Mutating an antibody Fv against a NifX family protein

The target is the putative Fe-Mo cluster-binding NifX family protein from Dielma fastidiosa: MKAAVTTENQEVFQHFGKCQTFTLAVIENNQILSKSMLDAQGNGHSALVGLLQAQGVDTLVCGGIGQGAVDALSAAGIQVIRGCQGRVSMILELLAQGLLKDNPSQVCDHHDHDCKEHTC

The starting Fv, with its heavy (H:) and light (L:) chains each numbered sequentially: VH: QVQLVQSGAEVKKPGASVKVSCKASGYTFEIQIYQWVRQAPGQGLEWMGEILIIFDQTEYTENFKDRVTMTRDTSTSTVYMELSSLRSEDTAVYYCARIELKLGTGKLSFVWGQGTLVTVSS VL: DIQMTQSPSSLSASVGDRVTITCGASENIRDFLNWYQQKPGKAPKLLIYGATSLEDGVPSRFSGSGSGTDFTLTISSLQPEDFATYYCQNMYGNTRTFGQGTKVEIK

In silico complex, binder last:
């Protein structure tokens, strides 16, 4: 698994389309093999999905995300785990063990630019 | 060393509810998940759902989502599984199982309770 | 929910036999699969995690293989203490469904 986590100040960032940084992780056999940082090179979900696809990411972990972005990620072969919060290091350890949950009800009906603080 | 102690056996009538407790003793780590798994007589294991303690986050299988509720009481280190609208096919041994993750180790600890027999009969 | 299908449902074998048990997932679960051994009247015991990783204290005659949707548990030389029921469990996504089990009996 090559995962990307939306990241700000070592915490899961809550607005996918505005994400400036991803934490990348390679996970195999319940182990985190490597971690790195990826700087976003643009805003909006199309640019971010293209970036993640070019990096060989197959799993995105995020907080809030718009349905348009979810659809674009799925079309790119990237699975989405949404509604996450807290420290990226903890989230990655949960993911590596298969314990991290996807929350489909956390999808915003707006474009990913304007998710509110409630569960979108 | 962690031990899980479940509440005693129960006999219920169809249509009633049952609430099984699972109490942990010993030292605990930051990430704890309690799964509930049942086994009808002569049958296989059936995963009912789980609760991730730190987020109070529950997940249930489709078969149980309308009838099961899992809760925690962190002050007593106890989790509960409540199953409503009981039927004879709900007769089973109900296990709690704890998955514990010590952050930074990449290791899980698995501990099972002794099981609780719930018998549903008219 | 991801469905897990084990094969065979039961088998008879002799001590020293090589035993293989398969588990199929209804969706791609990558390598997030556990194998358990259960003896009558006891809770299950973890054997393999992450599809291929041997749990501490489990004998090396147990091995796991596979990824995606097709997984195998192998016992290279069956021992008397290995007569039990074996379960696979999905560890991917939101639910943790078990396979129906495979009973390994003395021939």

All structures here are computed models of the antibody with its target, and the binding outcomes are predictions drawn from them, not measurements.

Mutant 1. H:G106→S adds a small side chain in CDR-H3, where the glycine backbone hydrogen-bonds to Q31 and Q97 (residues without a prefix are the target's). The mutation is predicted to be harmless but no help, so the starting design stays. Serine only grazes N30, Q31, E93 and Q97, which suggests that the lost bonds contribute little.

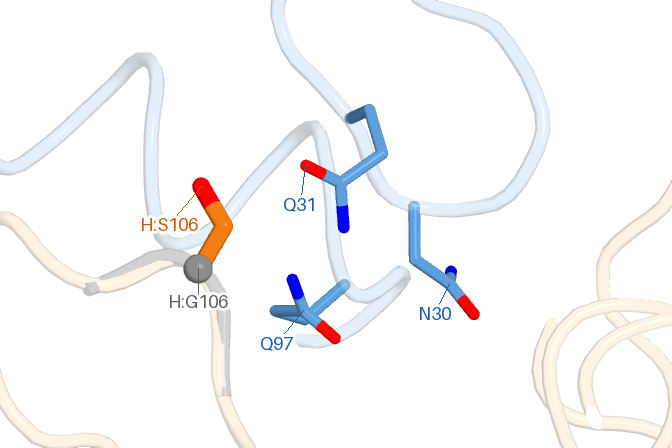
H:G106→S near target N30, Q31 and Q97, with the old residue gray, the new one orange and the target's residues blue. Throughout, dashed lines are the polar contacts of just the one model drawn; a bond that most other predictions lack is treated as absent in the text.

Mutant 2. H:L108→Q puts a polar amide in place of a CDR-H3 leucine that rests against Q97. The calculation rates it level with the starting design, and it is set aside. Glutamine hardly reaches Q97, while H:L52 picks up contact with L94. Either the leucine matters little or the new contact offsets its loss.

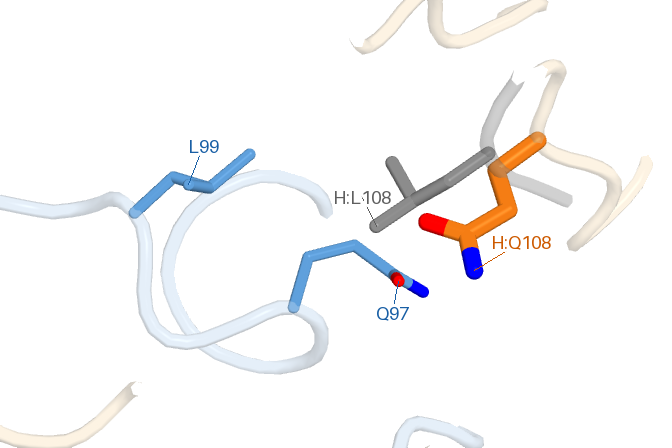
H:L108→Q with target Q97 and L99.

Mutant 3. H:K102→R swaps one positive side chain for another at a CDR-H3 position that just brushes E93. Predicted binding is essentially unchanged, and lysine stays. Arginine is equally peripheral, forming no salt bridge with E93, and L:Y49 loses contact with N30.

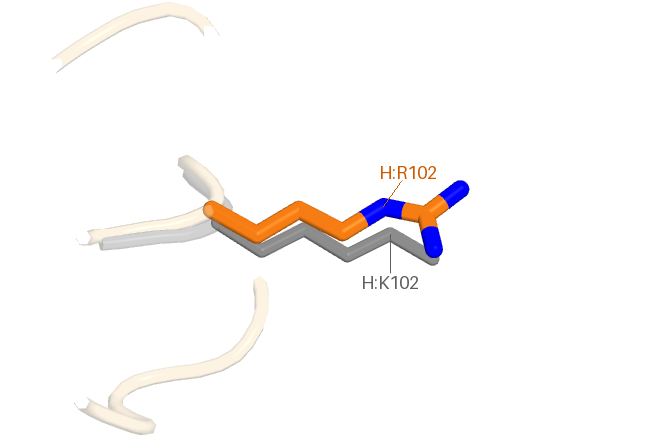
H:K102→R, with no target residue near enough to be drawn.

Mutant 4. H:I33→V trims a methyl group from a CDR-H1 side chain lying against L99. This mutant outperforms the starting design in silico and becomes the best design so far. Valine keeps the same hydrophobic partner. It may fit more comfortably, but the contacts do not explain the gain.

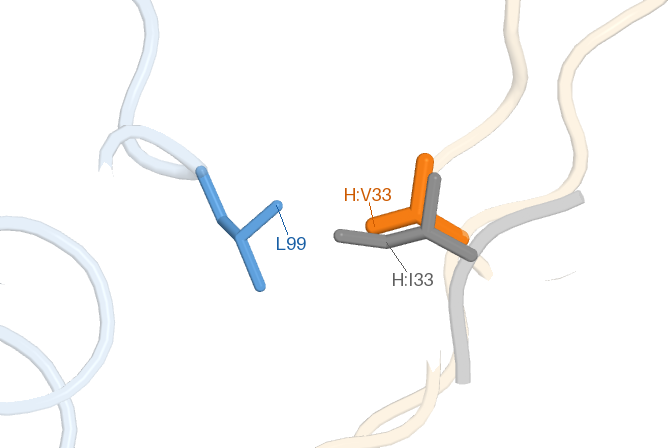
H:I33→V beside target L99.

Mutant 5. H:I31→V/L:R30→Y/L:D31→S alters CDR-H1 and CDR-L1 together. H:I31 touches M90. L:R30 lies against M1, forms a salt bridge with D58 and hydrogen-bonds to T59, while L:D31 bonds to the N29 backbone. The modelled interface improves, and all three mutations are carried forward. Valine now meets L94, tyrosine contacts M1 and D58 with a hydrogen bond to the latter, and serine keeps the N29 bond while nestling against that residue. H:F55, H:L101 and L:F32 gain contact with L94, L99 and A96, respectively, although H:G106 and L:G50 lose backbone bonds. Broader nonpolar packing may outweigh the lost polar contacts, but no single mutation can be credited.

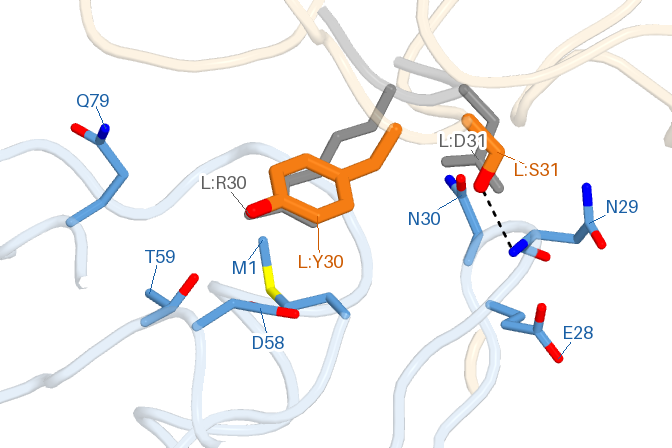
L:R30→Y/L:D31→S among target residues including M1, N29, D58 and T59.

Mutant 6. H:L103→A shortens a CDR-H3 leucine that sits against M90 and E93 on a target helix. The calculation disfavors it relative to the best design so far, so leucine stays. Alanine makes only glancing contact with E93. H:E30 and H:V31 gain contact with M90, but H:F55 loses it and H:L101 leaves L99. A methyl group is probably too small to cover this stretch of helix.

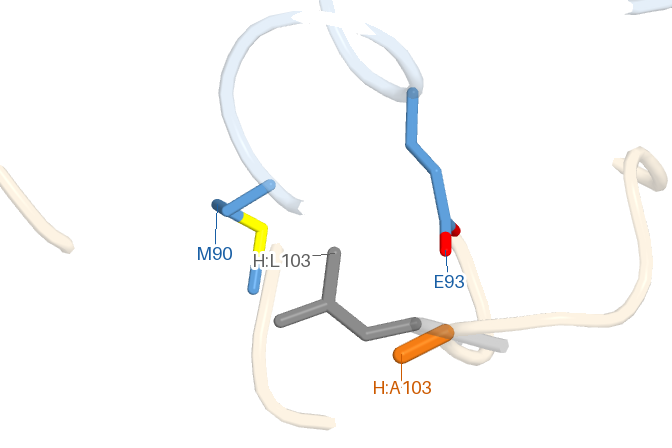
H:L103→A with target M90 and E93.

Mutant 7. H:E100→L/H:L101→F/L:F32→Y changes CDR-H3 and CDR-L1. H:E100 has no lasting target contact, H:L101 touches E93, Q97 and L99, and L:F32 lies against M1, A96, Q97 and G98. The combination underperforms in silico and is dropped. The new leucine stays clear of the target, and both new rings keep their predecessors' partners. The tyrosine hydroxyl adds bonds to the L95 and A96 backbone and L:Y92 bonds to Q79, but H:V33 loses L99. Extra bulk may disturb the packing around L99, though the cause cannot be assigned to one mutation.

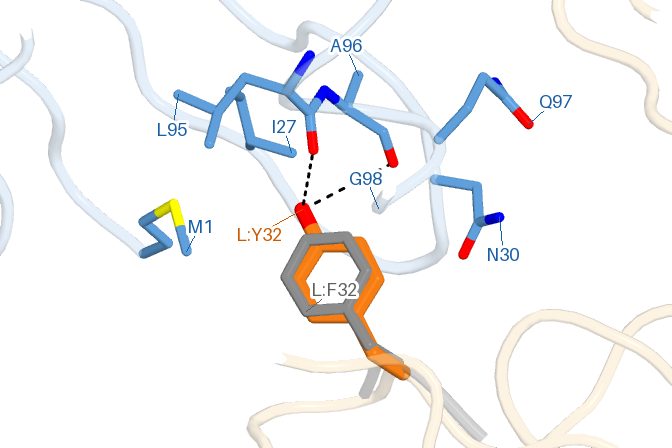
L:F32→Y with target residues including M1, L95, A96, Q97 and G98.

Mutant 8. L:T52→S removes a methyl group from a CDR-L2 threonine that hydrogen-bonds to N29. The result is a computed tie with the best design so far, which keeps its threonine. Serine makes the same bond, so the methyl appears dispensable.

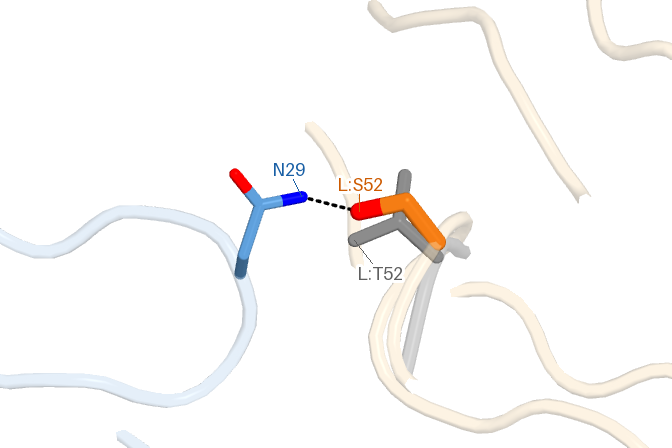
L:T52→S next to target N29.

Mutant 9. L:N94→Y places a ring at a CDR-L3 position that contacts K101 and D102, bonding to K101 through its own backbone and also to the backbone of D102. The mutation is predicted to be very harmful and is discarded. Tyrosine still touches and bonds to D102, but loses K101 and the bond to the D102 backbone. New contacts of L:Y49 with N30 and L:Y92 with Q79 do not compensate. The compact asparagine likely fits this target loop in a way the ring cannot.

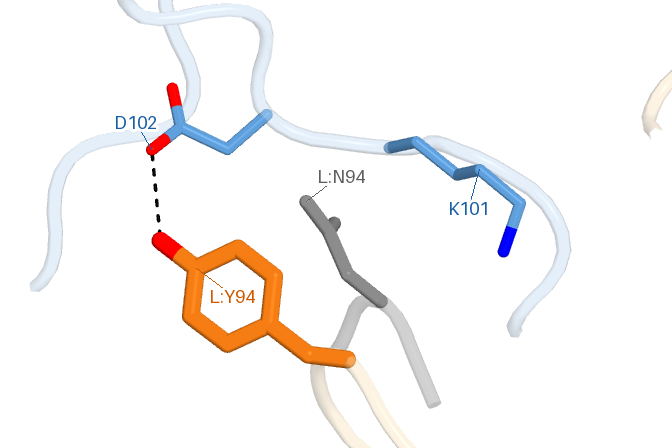
L:N94→Y with target K101 and D102.

Mutant 10. H:F55→W enlarges a CDR-H2 ring resting on M90 and L94. The modelled interface is neither better nor worse, and phenylalanine remains. Tryptophan keeps both partners and extends to I91 and L100, so there seems to be room here but little reward for filling it.

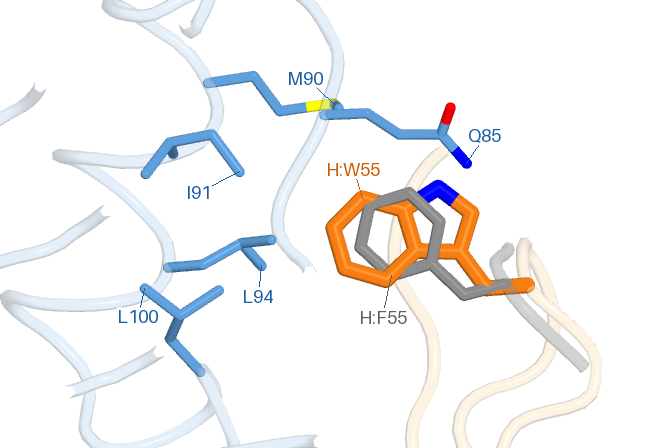
H:F55→W with target residues including M90, I91, L94 and L100.

Mutant 11. H:K102→D/L:F32→Y/L:Y92→K reverses the charge that skims E93, adds a hydroxyl to the ring beside M1 and A96 to G98, and replaces a CDR-L3 tyrosine touching M1. In silico it matches the best design so far and is not adopted. Aspartate makes no persistent contact, L:Y32 keeps its packing and bonds to the L95 backbone, and lysine bonds to Q79. Elsewhere, H:L101 gains L94 and H:G104 loses its bond to E93. Gains and losses may cancel, and the tie hints that L:F32→Y alone does not account for mutant 7.

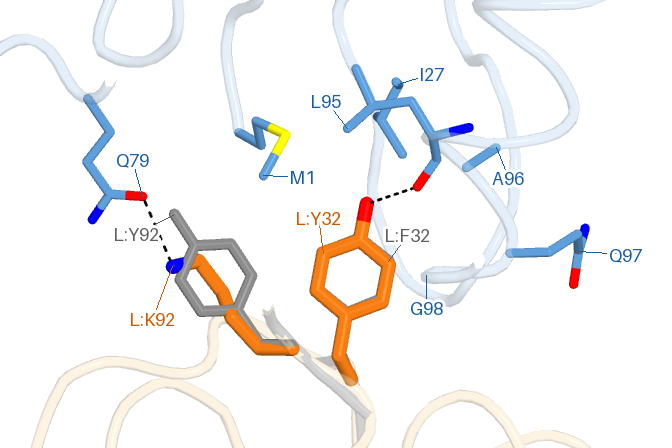
L:F32→Y/L:Y92→K with target residues including M1, Q79, L95 and Q97.

Mutant 12. H:L101→G removes the CDR-H3 side chain that spans E93, Q97 and L99. The modelled interface deteriorates, and leucine is retained. Glycine keeps only a faint contact with Q97, and H:F55 loses M90. The deletion probably leaves a gap and loosens the loop. Mutant 7 gives no sign that a larger residue would help.

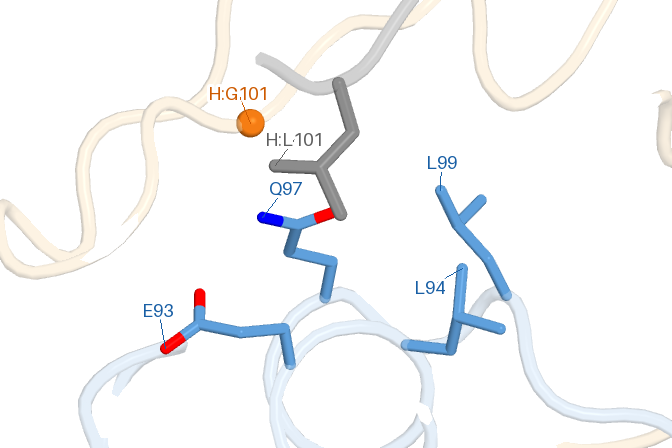
H:L101→G with target E93, L94, Q97 and L99.

Mutant 13. H:G104→H introduces a bulky side chain where the CDR-H3 backbone hydrogen-bonds to E93. It is disfavored by the calculation, so glycine stays. Histidine finds no stable partner and the bond disappears. H:V31 and H:F55 lose L94, while H:L101 gains it. Since mutant 11 loses the same bond without a net penalty, the cost may come from a change in loop shape.

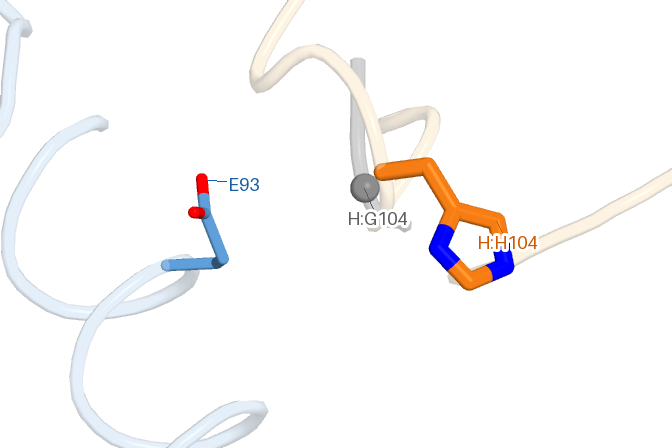
H:G104→H near target E93.

Mutant 14. H:F55→N replaces the ring on M90 and L94 with a small polar group. It is predicted to be harmless, though with no gain to carry forward. Asparagine does not settle on the target. H:Q57 and H:G106 gain bonds to N103 and Q97, respectively, while H:L101 loses L99 and L:N94 loses its packing with D102. With both tryptophan and asparagine tolerated, this position seems not to be decisive.

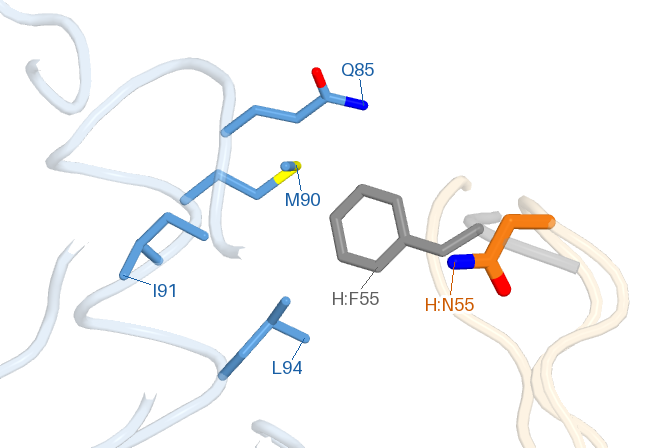
H:F55→N with target Q85, M90, I91 and L94.

Mutant 15. L:S53→R lengthens a CDR-L2 residue that only skirts N29. The mutation is predicted to be helpful, making this the best design so far. Arginine hydrogen-bonds to the N30 backbone and lies along Q31, and L:Y49 gains contact with N30. Its long, hydrogen-donating side chain probably engages parts of this polar turn that serine cannot reach.

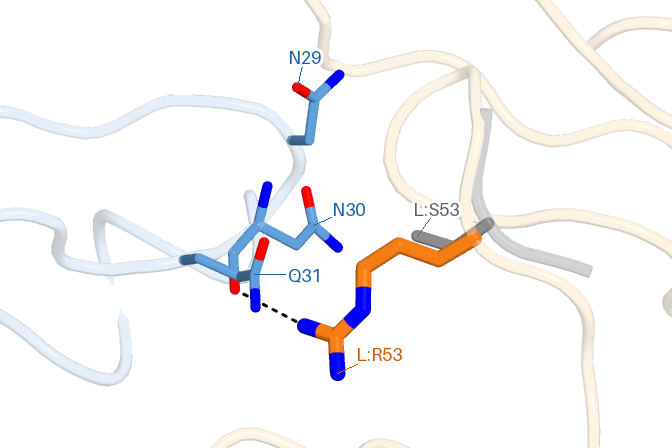
L:S53→R with target N29, N30 and Q31.

Mutant 16. L:Y49→K/L:G50→N/L:R96→W alters a framework tyrosine touching N30, a CDR-L2 glycine whose backbone bonds to N29, and a CDR-L3 arginine that bonds to the G98 backbone near the similarly charged K101. It underperforms by a wide margin in silico, and none of it is kept. Lysine makes no lasting contact, asparagine touches N29 and bonds to N30, and tryptophan keeps the G98 bond while lying against G98 and L99. L:G93 gains a bond to K101, but L:S31 lets go of N29 and H:E50 loses its packing with K101. These disruptions may outweigh any relief of charge repulsion, although the mutations' separate effects are unknown.

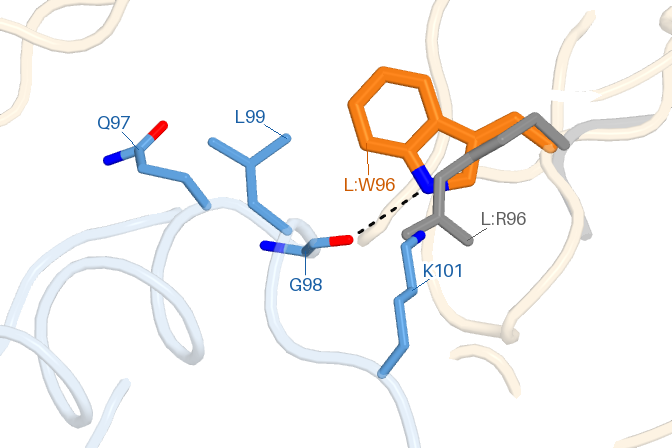
L:R96→W with target Q97, G98, L99 and K101.

Mutant 17. H:T105→N exchanges small polar residues at a CDR-H3 position in marginal contact with E93. The calculation shows no real preference, and threonine stays. Asparagine is just as loosely engaged, which probably explains the indifference.

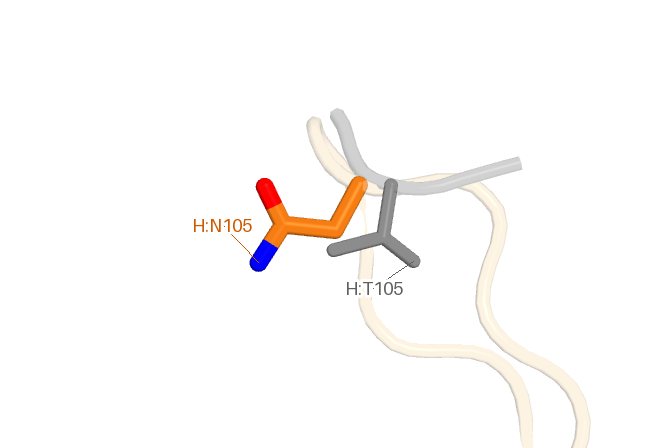
H:T105→N, with no target residue within drawing range.

The best design overall is mutant 15, which carries H:I31→V/H:I33→V/L:R30→Y/L:D31→S/L:S53→R. Its interface is modelled with confidence, and it far outperforms the starting design in silico.

Its sequence is: VH: QVQLVQSGAEVKKPGASVKVSCKASGYTFEVQVYQWVRQAPGQGLEWMGEILIIFDQTEYTENFKDRVTMTRDTSTSTVYMELSSLRSEDTAVYYCARIELKLGTGKLSFVWGQGTLVTVSS VL: DIQMTQSPSSLSASVGDRVTITCGASENIYSFLNWYQQKPGKAPKLLIYGATRLEDGVPSRFSGSGSGTDFTLTISSLQPEDFATYYCQNMYGNTRTFGQGTKVEIK

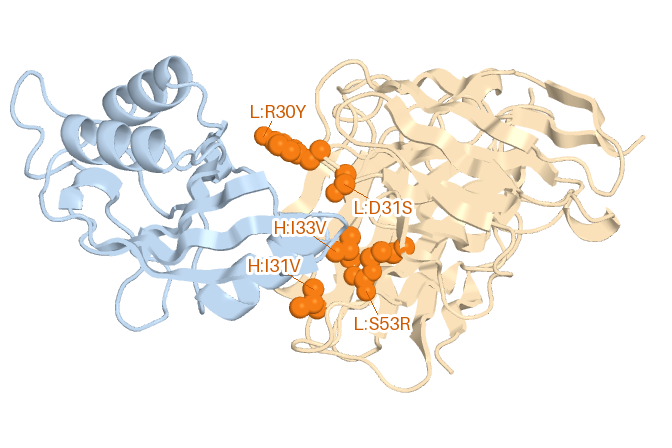
The final complex, with the target pale blue, the binder pale orange and the side chains that differ from the start as orange spheres.

For this target, the predictions favor moderately sized hydrophobic side chains over the M90 to Q97 helix and neighboring L99: leucines at H:101 and H:103, valine at H:33, and a glycine at H:104 that likely preserves the loop's shape. At the K101 and D102 loop they favor the compact, hydrogen-bonding L:N94, with H:E50 supplying a salt bridge to K101. At the N29 to Q31 turn they favor polar partners, a small hydroxyl residue at L:52 and a long arginine at L:53. L:Y30, beside M1 and D58, and L:S31, beside N29, are supported only as a set with H:V31.

The calculations argue against shrinking the CDR-H3 leucines, placing a ring at H:104 or L:94, or making the combined changes of mutants 7 and 16. They are largely indifferent to the substitutions tried at H:55, H:102, H:105, H:106 and H:108, and extra contacts alone do not reliably improve predicted binding.